The binder covers a surface of a Paenibacillaceae transcriptional regulator formed by a largely nonpolar helix face, the loop that follows it, a second short helix and neighbouring strands. The binder is an antibody Fv, with its heavy chain (HC) and light chain (LC) each numbered sequentially. All structures and outcomes described here are computed, and none has been measured.

Target sequence: MTVILKPGVLDNLRNDMKMNDQEFSEFIGVSRSQLWRAKLPAVDKRFSLGKDFIAKVLAAFPNRTFEDIFFLDKVSHVCDKEISA

Starting design: VH: QVQLVQSGAEVRKPGASVKVSCKASGDGFRYTIISWVRQAPGQGLEWMGGILVLADFKNYAQAFQGRVTITANESTSTAYMELSSLRSEDTAIYYCARHDLEGRQFEYWGAGTLVTVSS VL: DIQMTQSPSTLSASIGDRVTITCRASEGISNYLAWYQQKPGKAPKLLIYKASTLQSGAPSRFSGSGSGTDFTLTISSLQPDDFATYYCQQDKPRIYTFGGGTKLEIK

Predicted starting complex, target first:
């Protein structure tokens, strides 16, 4: 099982707040690189979405639940996730 | 099938702390929320707090903020609830309960742990 | 935290009666409402979730309705096994609150 972002949800939140990517990553408390990696397709080797990212997003949006923002993908992917682009 | 096995009954004096454990059988502990719910004698159910295990992300009811600490150990599939500064009003049965991340309510419950606070 | 007001606190009824229990949230909770049954000395048991979805294994005489702030649990024809205490519970957002309970007693 893999945790992924629901398509477009974080981008819509950022747009509603009228923030650019730098401002939004600072608001959540993650690096721009971590935010970018979390948005990649799960099959992309550069994809990365860890428990610290999940906790920081949930802390930043207290009126949202896990399932409002994230999706538990029950289909396993065999691709490496640790290689930079 | 998930079973939640709780630690045994506890007796404490006022001012002490108590820590109750909840061991989940089966798989999938990482992908659950474990909550703690208490029930004083003759009273209703009171949600105390819970933990999203995969993210170690905790939420506490306002009434227990500052006194309750909820933790989980994935390697042992065990959740813990520690309640400090005990008073006689904290005498209750303490339940753990679990639901999956798919938004189901508390489908699985432990049998409860009686905590008695008396001088 | 969202407050859940449940009524009545005690209800006396006879076998075969239609029974209705209500629950009101202090703010809108959409359909994020569950109903539990509890018998003395036992852990609560889930009956209904998402306001109206019957839990697998729960008797079909139980039904739930409502959305937003006002919710109802109905037992269409009361059976001896149904004498218990019933709780509503909300799960929006990540904080769960229970109603005060309704003790359903034999008349």

At the outset, HC L52, L54, A55 and F57 in CDR-H2 lie against target V3, I54, A55, L58, A59 and F66. HC L101 also meets target F66, and HC Y31 rests on target M1 and L72. LC P93 and R94 in CDR-L3 engage the target loop around P62. Each mutant is built on and compared with the reference, the best design so far, which is initially the starting design.

HC F57L is predicted to be damaging. The phenylalanine spans target A55, L58 and A59 on the helix face, whereas leucine reaches only L58. HC A55 and R104 gain contacts, but LC R94 loses its packing against target P62. Leucine, although nonpolar, seems a poorer fit to this patch, and the mutation is discarded.

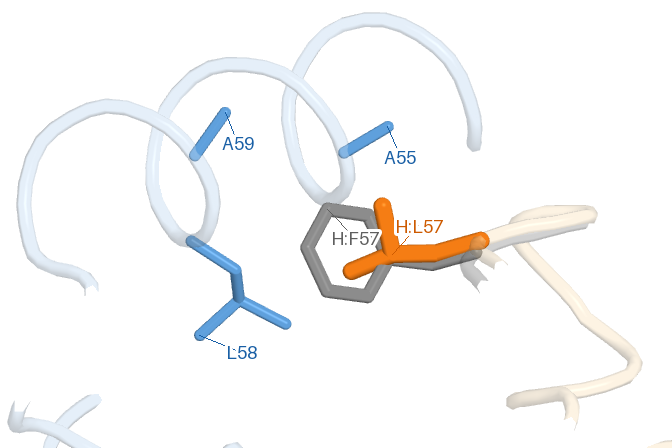
HC F57L beside target A55, L58 and A59, with the old side chain in gray, the new one in orange and target residues in blue. These views use one predicted model apiece and draw its polar contacts as dashes; only those that persist from model to model count as bonds in the text.

With HC L54D, computed binding goes down sharply. The leucine sits against target V3 and I54, and the mutant has no reliable placement on the target. A carboxylate among these aliphatic side chains would probably give up water without gaining a partner, so leucine stays.

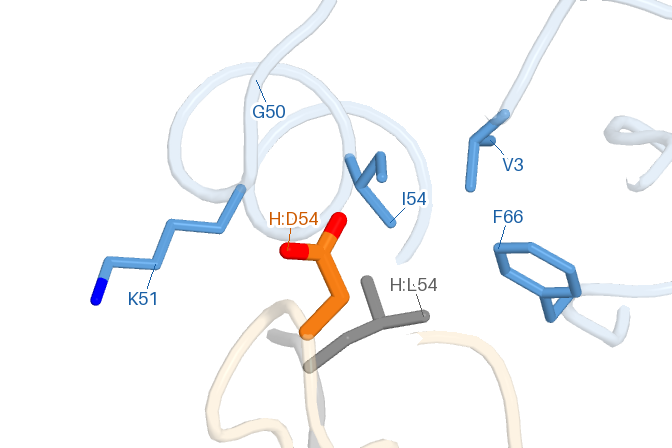
HC L54D with target V3, G50, K51, I54 and F66.

The pair HC L52G and F57Y is strongly disfavored by the calculation, and no dependable complex emerges. Glycine removes the side chain that covers target F66, while tyrosine brings a hydroxyl to the patch of target A55, L58 and A59. Either could be responsible, and neither is kept.

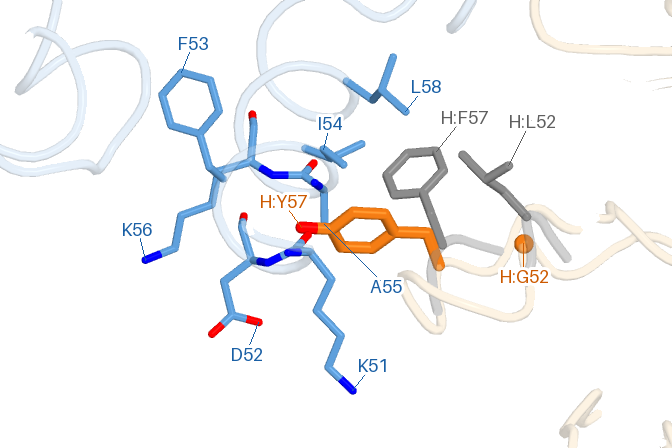
HC L52G and F57Y superposed on the reference pose, near target K51, I54, A55 and L58.

LC Y96R is predicted to be advantageous. Neither tyrosine nor arginine at this CDR-L3 position makes a persistent contact with the target, so the contacts do not explain the gain. The mutant becomes the reference.

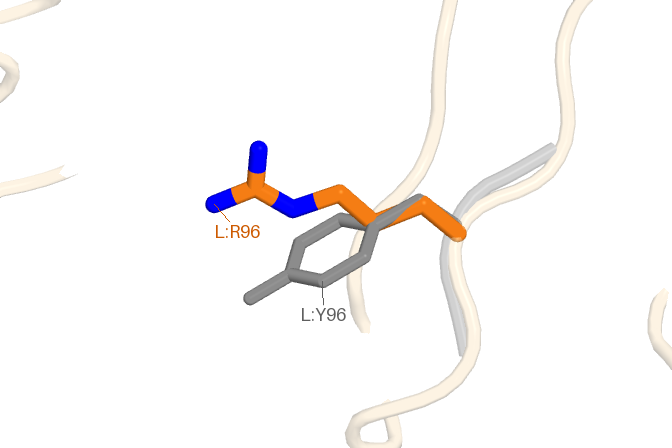
LC Y96R, with no target residue near enough to be drawn.

HC F57K lowers computed binding steeply and is dropped. The ring's packing on target A55, L58 and A59 gives way to an uncertain pose. Lysine has a long hydrocarbon stem, but its charged tip is presumably ill suited to this nonpolar face.

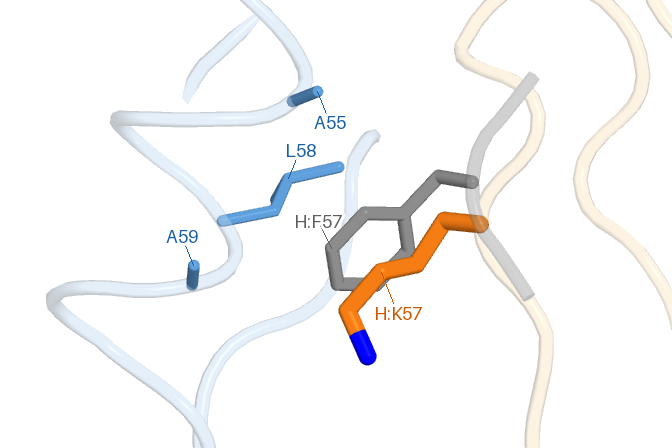
HC F57K with target A55, L58 and A59.

The calculation favors LC R94Q. In the reference, arginine hydrogen-bonds to the backbone of target L58, F61 and P62 and packs against L58 and P62. Glutamine bonds to the backbone of target L58, F61 and R64 and remains against P62. Both side chains can donate hydrogen bonds, but the shorter, neutral amide may fit better where the helix turns into the loop. The new reference carries LC R94Q and Y96R.

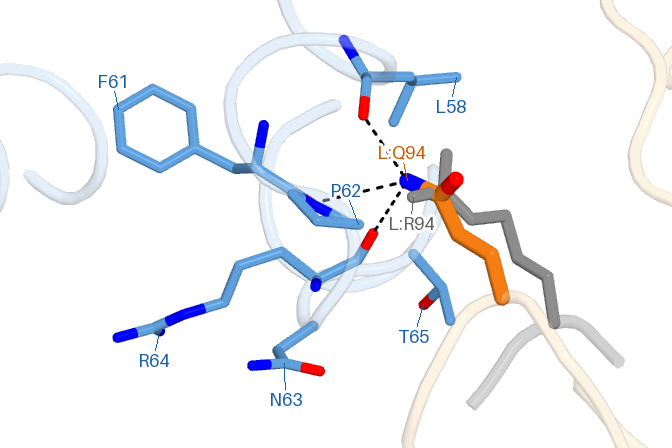
LC R94Q with target L58, F61, P62, N63, R64 and T65.

HC A55D is predicted to be severely damaging. Alanine lies against target I54, whereas aspartate forms a salt bridge with target K56 in a different binding pose. The charge appears incompatible with the original nonpolar site, and the new ion pair does not make up for the rearrangement. Alanine is retained.

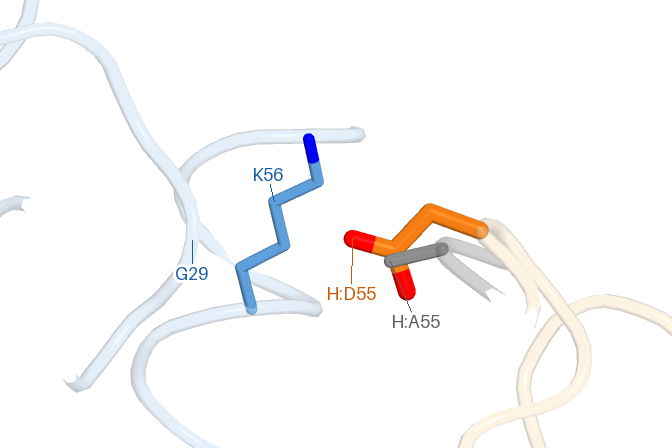
HC A55D near target G29 and K56, with the previous binder superposed on the new pose.

Together, HC F57V and H99S are predicted to be tolerated, with essentially no change. Valine keeps target A55 but no longer reaches L58 or A59, and neither residue at HC 99 in CDR-H3 holds a steady contact. HC L54 also loses target I54, and HC L101 loses target L72. The contacts do not explain why these losses cost so little, but an aromatic ring at HC 57 appears dispensable in this combination. The reference is unchanged.

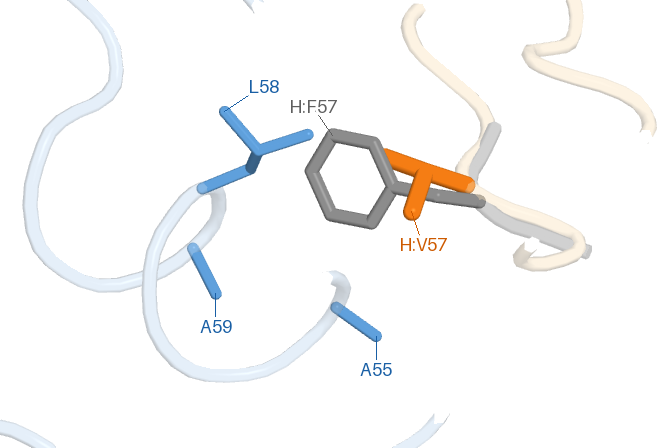
HC F57V with target A55, L58 and A59.

Computed binding falls far below the reference for HC L54R with L101F, and the pose becomes unreliable. In the reference, HC L54 contacts target I54 and F66, and HC L101 contacts target F66 and L72. Arginine may fail for the same reason as aspartate, by placing charge on a nonpolar surface, although the bulkier phenylalanine could also contribute. Both leucines stay.

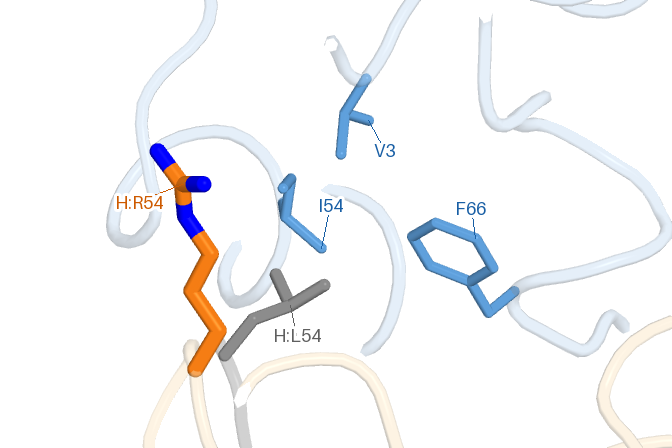
HC L54R superposed on the reference pose, with target V3, I54 and F66.

HC L52K combined with A55L is heavily disfavored by the calculation and yields no credible pose. Lysine introduces charge where leucine covers target F66, and the new leucine adds bulk where alanine meets target I54. The two effects cannot be separated, and the pair is discarded.

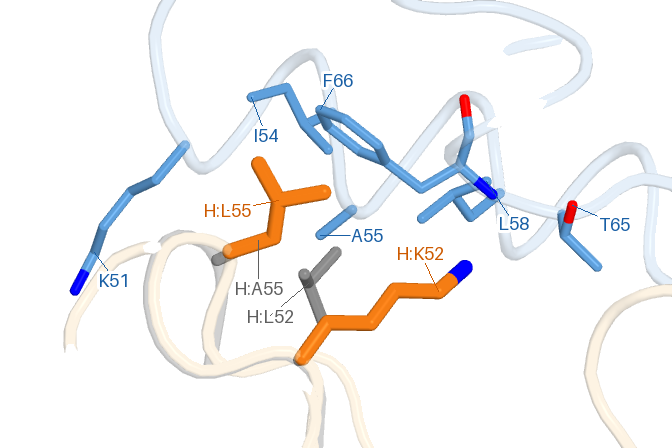
HC L52K and A55L superposed on the reference pose, with target K51, I54, A55, L58, T65 and F66.

For HC A55I with LC Y32W, computed binding goes down. Isoleucine extends the alanine's contact with target I54 to target K51 and A55, but neighbouring HC L54 loses target I54 and F66. In CDR-L1, LC Y32 only grazes target D68, and tryptophan makes no lasting contact. A larger residue at HC 55 may displace its neighbour, although the tryptophan's share is unknown. Neither mutation is carried forward.

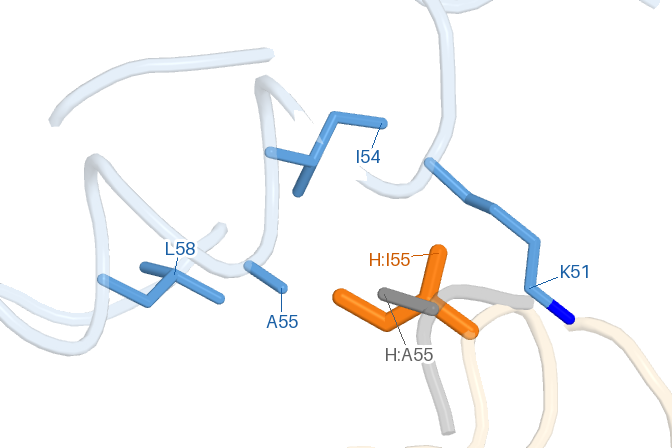
HC A55I with target K51, I54, A55 and L58.

HC E102W is predicted to be highly damaging. This CDR-H3 glutamate lies against target L72 and forms a salt bridge with target K74, while the mutant cannot be placed with confidence. Loss of the charge pair, the bulk of the indole or both may account for the result. Glutamate is kept.

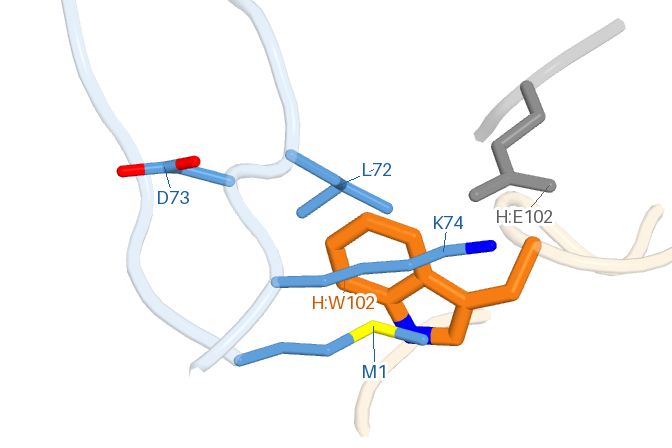
HC E102W superposed on the reference pose, with target M1, L72, D73 and K74.

LC Y32A with P93T is favored by the calculation. Alanine gives up the tyrosine's marginal contact with target D68. Proline only brushes target P62, N63 and T65, whereas threonine settles against N63. A small polar residue may suit this loop better, but the gain cannot be assigned to either mutation alone. Both enter the reference.

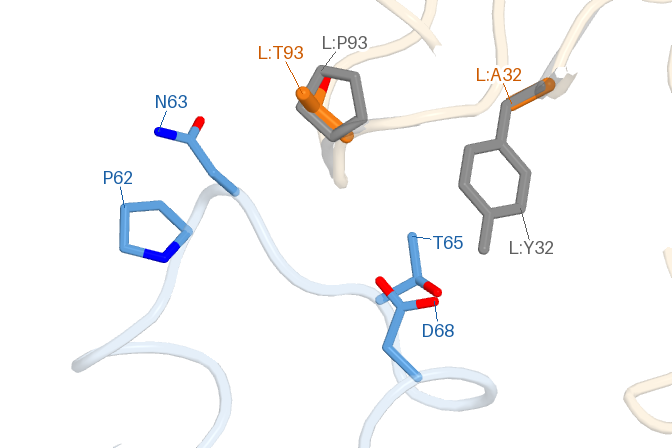
LC Y32A and P93T with target P62, N63, T65 and D68.

LC T93N with Q94E brings a large drop in computed binding and leaves the pose unresolved. In the reference, threonine contacts target N63, and glutamine hydrogen-bonds to the backbone of target L58, F61 and R64 while its main chain bonds to that of P62. Unlike glutamine or arginine, a glutamate side chain cannot normally donate to backbone carbonyls. This is a plausible cause, though asparagine may contribute, and neither is adopted.

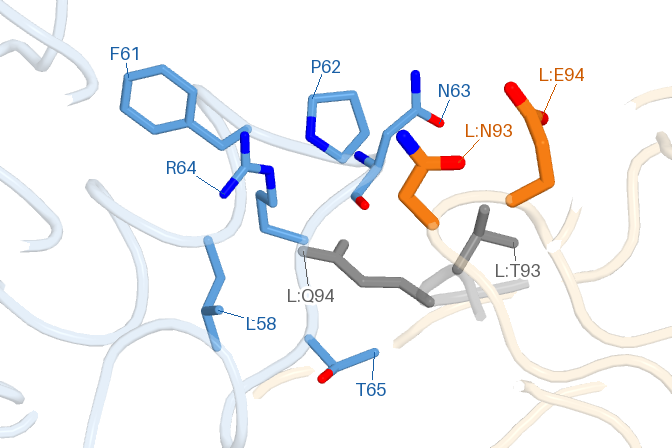
LC T93N and Q94E superposed on the reference pose, with target L58, F61, P62, N63, R64 and T65.

HC L54I with the reversion LC T93P is predicted to be damaging. Isoleucine trades packing on target I54 and F66 for glancing contact with target V3 and K51. Proline loses target N63 and only skims T65, and HC L101 loses target L72. Side-chain shape may therefore matter at HC 54 as well as nonpolarity, although the reversion confounds the comparison. The reference stands.

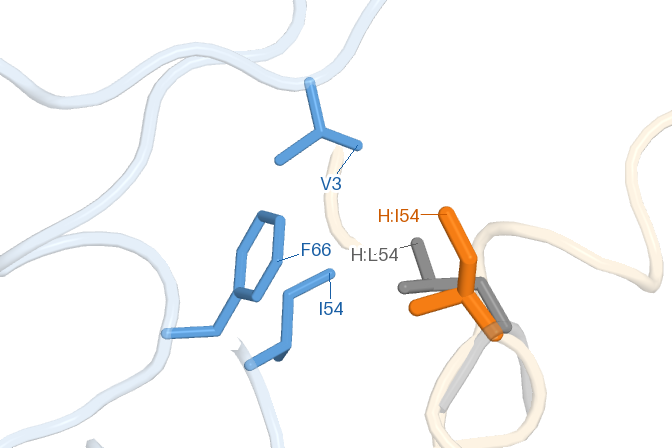
HC L54I with target V3, I54 and F66.

The best design overall carries LC Y32A, P93T, R94Q and Y96R on an unaltered HC. Its computed binding is far above that of the starting design, and its interface is modelled with confidence.

Final design: VH: QVQLVQSGAEVRKPGASVKVSCKASGDGFRYTIISWVRQAPGQGLEWMGGILVLADFKNYAQAFQGRVTITANESTSTAYMELSSLRSEDTAIYYCARHDLEGRQFEYWGAGTLVTVSS VL: DIQMTQSPSTLSASIGDRVTITCRASEGISNALAWYQQKPGKAPKLLIYKASTLQSGAPSRFSGSGSGTDFTLTISSLQPDDFATYYCQQDKTQIRTFGGGTKLEIK

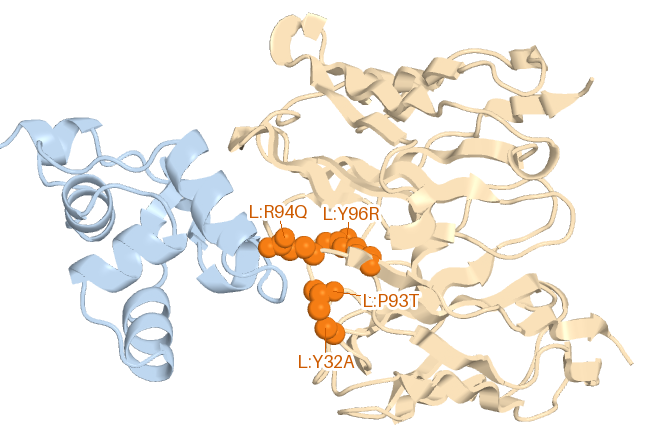
The final complex, with the target in pale blue, the binder in pale orange and side chains that differ from the start as orange spheres.

Against this target, the predictions favor a nonpolar core: leucines at HC 52, 54 and 101 around target I54, F66 and L72, a small alanine at HC 55, and phenylalanine at HC 57 across target A55, L58 and A59, with valine tolerated alongside HC H99S. HC Y31 covers target M1 and L72. Around this core, the favored design pairs HC E102 with target K74, hydrogen-bonds HC H99 to target E67, sets LC T93 against target N63 and offers the loop backbone a neutral donor, LC Q94. It also has LC A32 and R96, which make no steady contact. The predictions disfavor charge at HC 54, 55 and 57, leucine at HC 57 and tryptophan at HC 102. Less certainly, because they occur only in paired mutations, they argue against removing the leucine at HC 52, enlarging HC 55 or placing an acid at LC 94.